The target is an exosome subunit.

Target sequence: MASLPILWIEARVHAHATEDEDRVRAALGAALPAGEDRREALEGHMGNPIVRIVRRVDASAPIRQTWEAWRASGILEALGADGGSRLDDEGVLHMRFDKQEAYLGRLVLVRETDAIDVRVRLAAHPAKPEAFRRVAAALLAGGE

Starting binder: QSVKAEFINNLTFLGSGPIQSEEDLEEVISDLKELVAEHKDELKKYKEVKVKMKEAKKYFEEQAKRYPKRAKKYKKSIKVVDELLEVLSQ

The two are predicted to dock like this:
Amino acid sequence: MASLPILWIEARVHAHATEDEDRVRAALGAALPAGEDRREALEGHMGNPIVRIVRRVDASAPIRQTWEAWRASGILEALGADGGSRLDDEGVLHMRFDKQEAYLGRLVLVRETDAIDVRVRLAAHPAKPEAFRRVAAALLAGGE
Amino acid sequence: QSVKAEFINNLTFLGSGPIQSEEDLEEVISDLKELVAEHKDELKKYKEVKVKMKEAKKYFEEQAKRYPKRAKKYKKSIKVVDELLEVLSQ
């Protein structure tokens, strides 16, 4: 099995006071099924409780399994049409998944702020934008 | 980026990146050796560094068995990882 040029994947989501935290965590798990969770109790502008859940994976096998699951879902093909604009200069690929669709088992890209915020840190040499773009292109193209 | 992040980036790229030439391979290897030579005391502090190096070695061993025509590249990479692990374990 080939290792991927990915250092880590991180997924972040908020559970607002009106939401079921277990359902939000289940949606997070549909987006990133492996990794360690960190839970933060936060407070909104008006004093309302908000929970932030951050899941992170940095082991090669779970990263590959996640990437393969994203490909099977069709999300990587959707990214390919817009993938270059989602890569920052530090080599992090950004995407956002719909919380409700993820809870229902479907990965759907969105641009709204209340989403599952996913970050993928690529490995490139040199660690510069041009090399990161080449690595991202190869990854999204499906690298046989 | 930090020394830890740079080392893990280069190590991950050595194993999984689209290396297109022998010169590119040697550049990655040279950068890894330089990071260890200049920063070994700092790199020793991170359990993750040794974990990642052992993962990379296992990957290279598997690839060398699976793809005999490419085994020279993988065996070179294994030798480099072993040398750097020895330095970081002192």

Every structure and outcome below comes from prediction, not from measurement.

The first design made the substitution I8L in the binder's first helix, where isoleucine rested against the target's L7. This binder was predicted to bind more strongly than the starting one and became the incumbent. Leucine only grazed L7, but the binder's N9 gained contact with the target's A123, so the benefit may have come from how the helix settled.

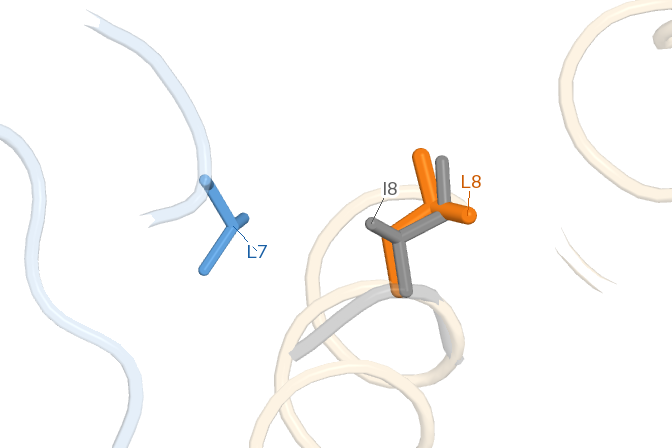
I8L beside the target's L7, with the old side chain gray, the new one orange and the target blue. Each close-up shows one of several predicted models, with close polar atoms joined by dashes; only those that persist from model to model count as bonds in the text.

V28I changed a second-helix valine that lay against the target's H125. In the model, the variant engaged the target about as strongly as the incumbent, which stayed. Isoleucine met the same histidine, apparently gaining little from its extra carbon.

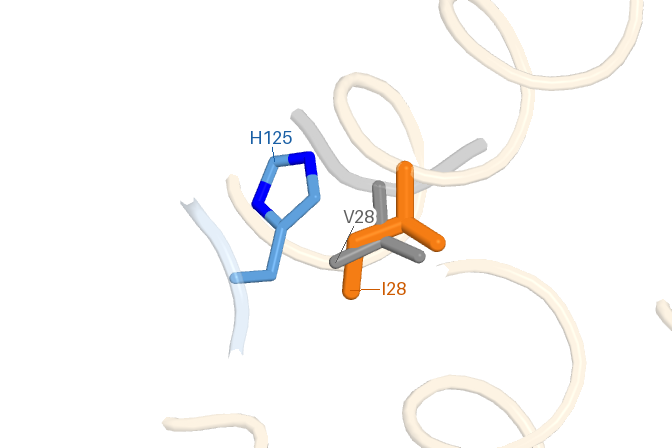
V28I beside the target's H125.

L8I/N10L changed two first-helix residues: the leucine grazing the target's L7, and an asparagine skimming its A124 and H125. According to the prediction, the pair made the binder worse at holding the target. I8 sat against L7 again and L10 leaned on H125, so closer contact did not explain the result. Undoing I8L may have contributed.

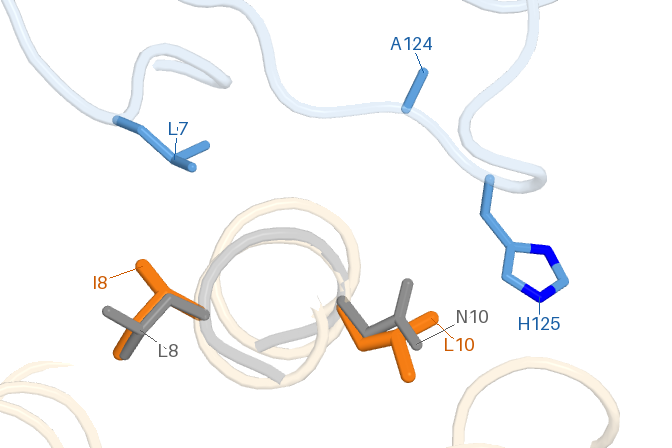
L8I/N10L with the target's L7, A124 and H125.

F13N/E55S replaced a phenylalanine lying across the target's A123, A124 and H125, and a third-helix glutamate just reaching its S60. The binder was expected to bind far less tightly. It could not be placed reliably on the target. Losing the ring's broad nonpolar surface is a plausible cause, though neither substitution was tried alone.

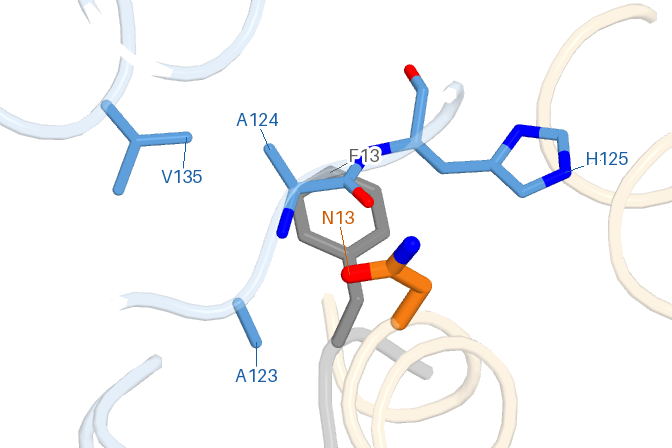
F13N laid onto the earlier design's pose, with the target's A123, A124, H125 and V135.

In L14A/G15N/A64V, the glycine brushed the target's S3, while the other two residues had no lasting target contact. With these substitutions, predicted binding improved, and all three were carried forward. N15 formed a backbone-to-backbone hydrogen bond with S3, and the binder's E62 gained a bond to the backbone of the target's M1. Securing the target's N-terminal segment may have helped, but no single substitution can take the credit.

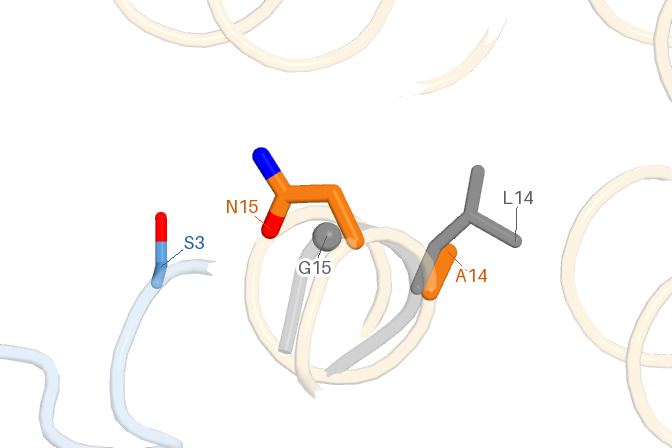
G15N and L14A with the target's S3.

Next came T12I/F13Y. The threonine touched the target's P5, L7 and A123, and the phenylalanine covered its A123 through H125. This binder was computed to bind more strongly and became the incumbent. Both positions kept their partners, with isoleucine plausibly suiting that nonpolar patch better, and tyrosine added a hydrogen bond to the target's R134. The binder's L8 also closed on L7, and its N15 bonded further to the target's S3.

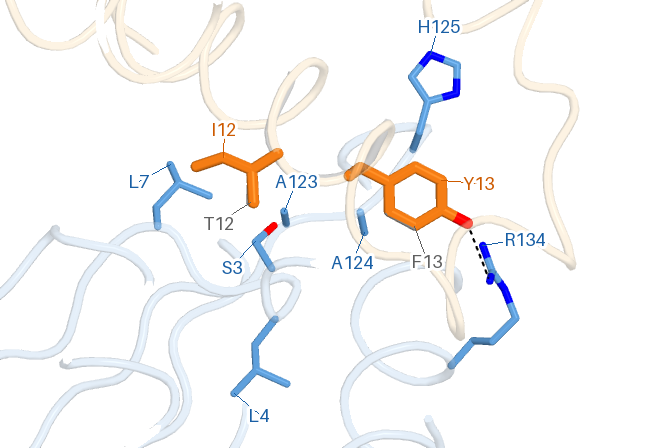
T12I/F13Y among target residues including L7, A123, H125 and R134.

Q1N/Y13L changed the binder's first residue, in light contact with the target's R121, and the tyrosine spanning its A123 through H125 and bonding to R134. The modelled variant engaged the target far less strongly than the incumbent. No dependable binding arrangement emerged. As with F13N, removal of the ring is the suspect, although a second substitution again clouds the case.

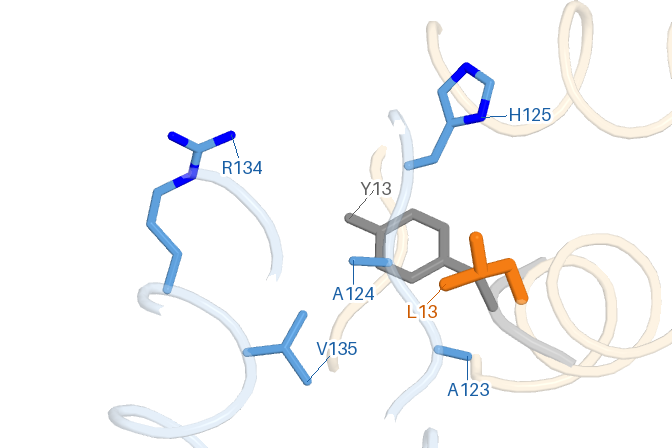
Y13L with the target's A123, A124, H125, R134 and V135.

V28L returned to the valine beside the target's H125. By the prediction, it made the binder much worse at holding the target. Leucine still touched H125, but the binder's L8 lost its packing with the target's L7, and N15 its backbone bond to the target's S3. Leucine branches farther from the backbone than valine or isoleucine, and that shape may have shifted the binder.

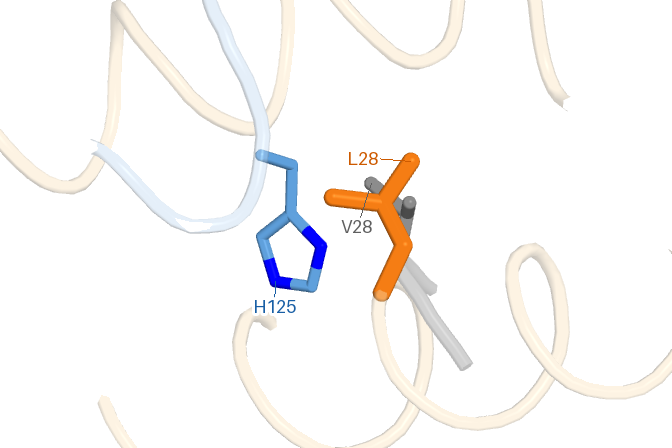
V28L beside the target's H125.

Y13W/I19L/E55F altered the tyrosine on the target's A123 through H125, a loop isoleucine on its P5, and the glutamate, by now hydrogen-bonded to its S60. The trio was predicted to leave binding much looser. Tryptophan covered the same stretch without bonding to the target's R134, L19 kept P5, and F55 made only glancing contacts. Lost hydrogen bonds or the larger ring could be responsible.

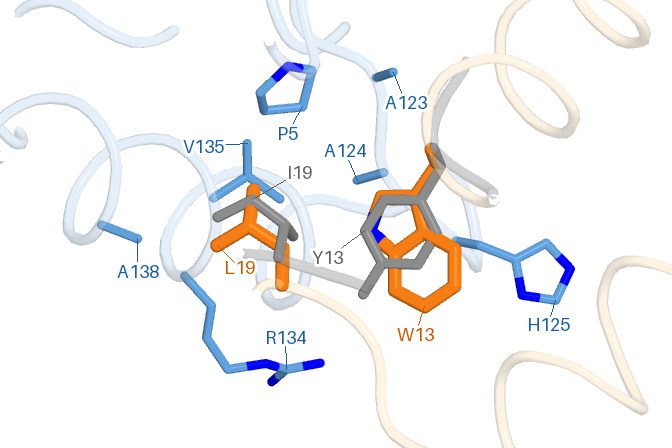
Y13W and I19L with target residues including P5, A123, H125 and R134.

P18L/V28I changed a loop proline touching the target's E144 and the valine against its H125. Once these entered the incumbent, computed binding improved, and both were kept. L18 settled against the target's P5 and V135, natural partners for a nonpolar side chain, while I28 stayed on H125. Since V28I alone had made little difference earlier, P18L was the likelier contributor.

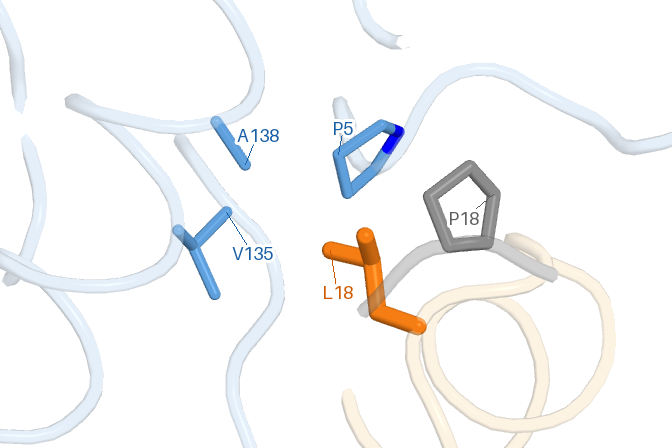
P18L with the target's P5, V135 and A138, the old binder laid onto the new pose.

L8I/E55A replaced the leucine now nestled against the target's L7 and the glutamate bonded to its S60. This binder was predicted to bind more weakly than the incumbent. I8 still met L7, but the binder's I12 no longer did, and alanine could not make the S60 bond. Either loss might have mattered.

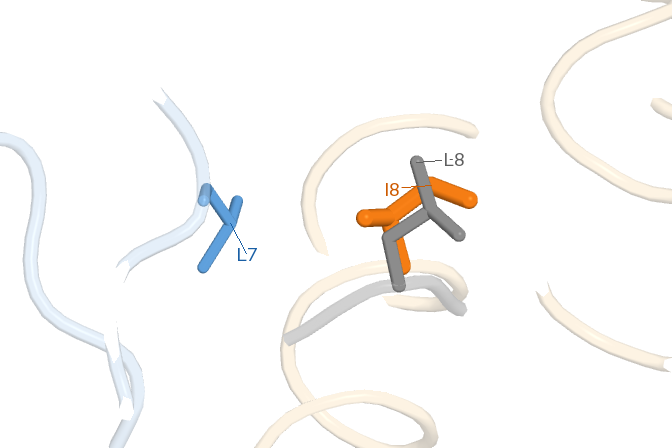
L8I beside the target's L7.

I28H/Y59V changed the isoleucine on the target's H125 and a third-helix tyrosine lying against its M1 and A2. In the model, this variant engaged the target far less strongly. H28 kept contact with H125 and added a hydrogen bond, but the smaller V59 scarcely reached the target's N-terminus, and the binder's E27 came away from H125. The new bond apparently could not offset the lost packing.

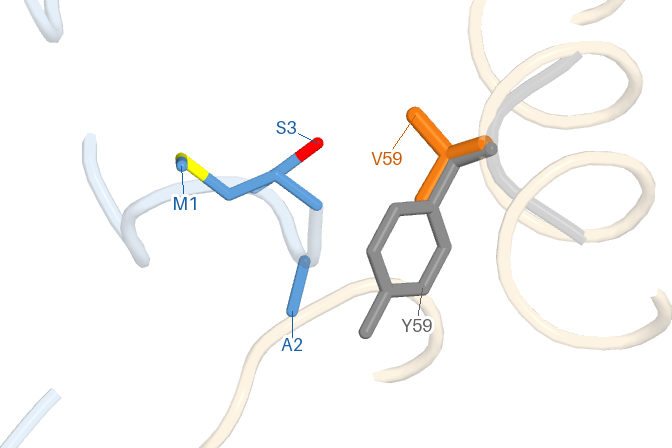
Y59V with the target's M1, A2 and S3, the old binder laid onto the new pose.

N9H replaced a first-helix asparagine that touched the target's L7 and A123 and hydrogen-bonded to the backbone of its A124. According to the prediction, the binder became far worse at holding the target. Histidine reached the target's A127 and F132 and bonded to its R121, but gave up A123 and A124. The small amide's fit to that backbone seems to have been worth more than the new contacts.

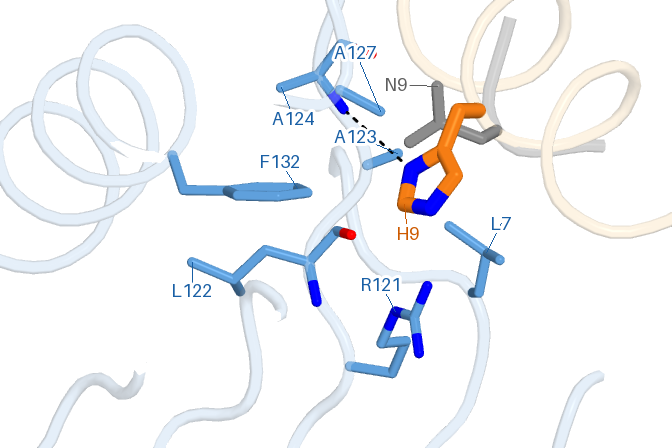
N9H among target residues including L7, R121, A124, A127 and F132.

E62L replaced the third-helix glutamate bonded to the backbone of the target's M1. The binder was expected to bind about as tightly, and the incumbent stayed. Leucine merely brushed M1, suggesting that this bond to a chain end contributed little.

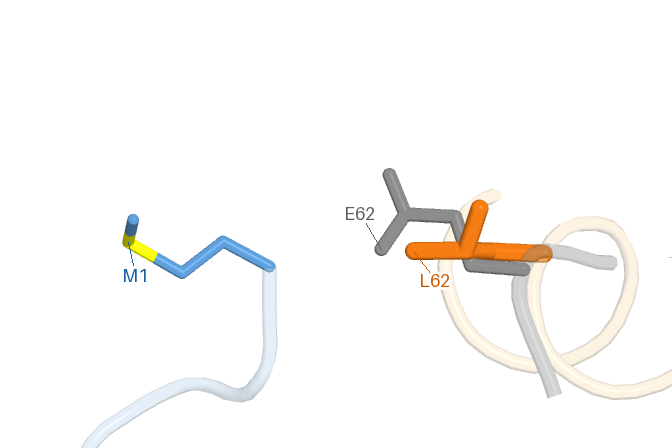
E62L beside the target's M1.

E26D/E62S changed that same M1-bonded glutamate and a second-helix one with no consistent target contact. Predicted binding held steady, and neither substitution was kept. D26 stayed off the interface and S62 hardly reached the target's M1, again suggesting a dispensable bond.

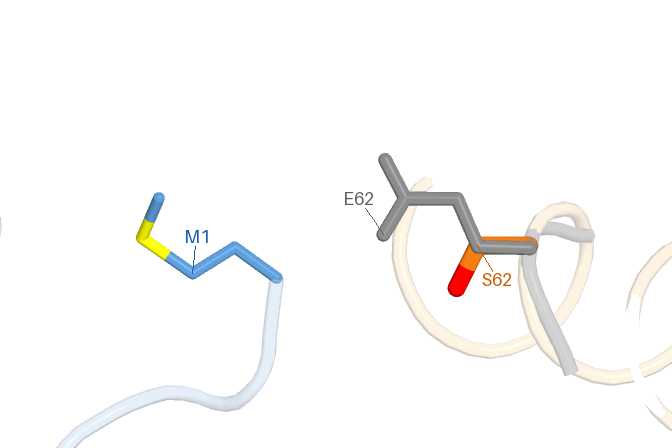
E62S beside the target's M1.

A5S/K33E/V49I made a substitution in each helix. The alanine skimmed the target's L7, and the others had no stable target partner. This binder was modelled to bind about as strongly as the incumbent, which remained. The contacts were essentially unchanged, as might be expected at or beyond the interface's edge.

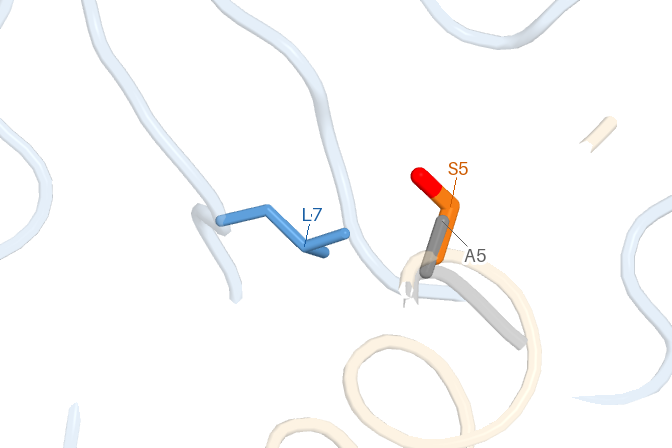
A5S beside the target's L7.

I12L/Y13F/N15E changed the isoleucine on the target's P5, L7 and A123, the tyrosine now on its A123 through H125 and V135, and the asparagine bonded to its S3. The variant was predicted to engage the target far less strongly. All those contacts survived, and L12 even reached the target's I6, though the binder's E48 lost its packing with the target's D58. The contacts do not explain so large a drop.

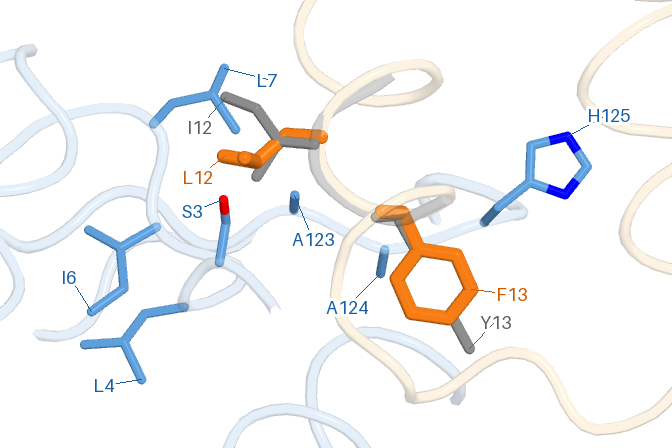
I12L and Y13F among target residues including I6, L7, A123 and H125.

The best design overall carried I8L/T12I/F13Y/L14A/G15N/P18L/V28I/A64V. It was predicted to bind far better than the starting binder, with a confidently modelled interface.

Final binder: QSVKAEFLNNLIYANSGLIQSEEDLEEIISDLKELVAEHKDELKKYKEVKVKMKEAKKYFEEQVKRYPKRAKKYKKSIKVVDELLEVLSQ

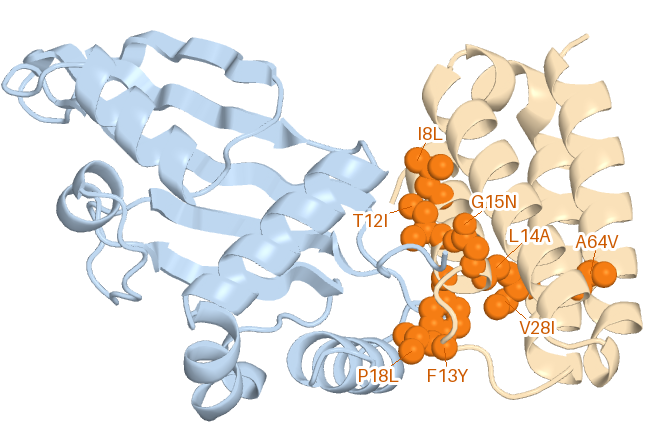
The final complex, with the target pale blue, the binder pale orange and side chains that differ from the start as orange spheres.

The predictions favor a binder whose first helix covers the target's P5, L7 and A123 through H125. On that helix, they favor leucine at 8, asparagine at 9 to bond with the target's A124 backbone, and isoleucine at 12 together with tyrosine at 13. Asparagine at 15, bonding to the target's S3, and leucine at 18, against its P5 and V135, also belong to the favored combination, though each arrived with other substitutions. Elsewhere on the binder, the predictions support valine or isoleucine at 28 and, less certainly, keeping E55 and Y59. Position 62 appears tolerant.

They argue against histidine at 9 and leucine at 28, and against replacing the ring at 13 with a smaller side chain or tryptophan, although that evidence comes from combined substitutions. On this target, the shape of a side chain often seemed to matter more to predicted binding than the extra contacts it made.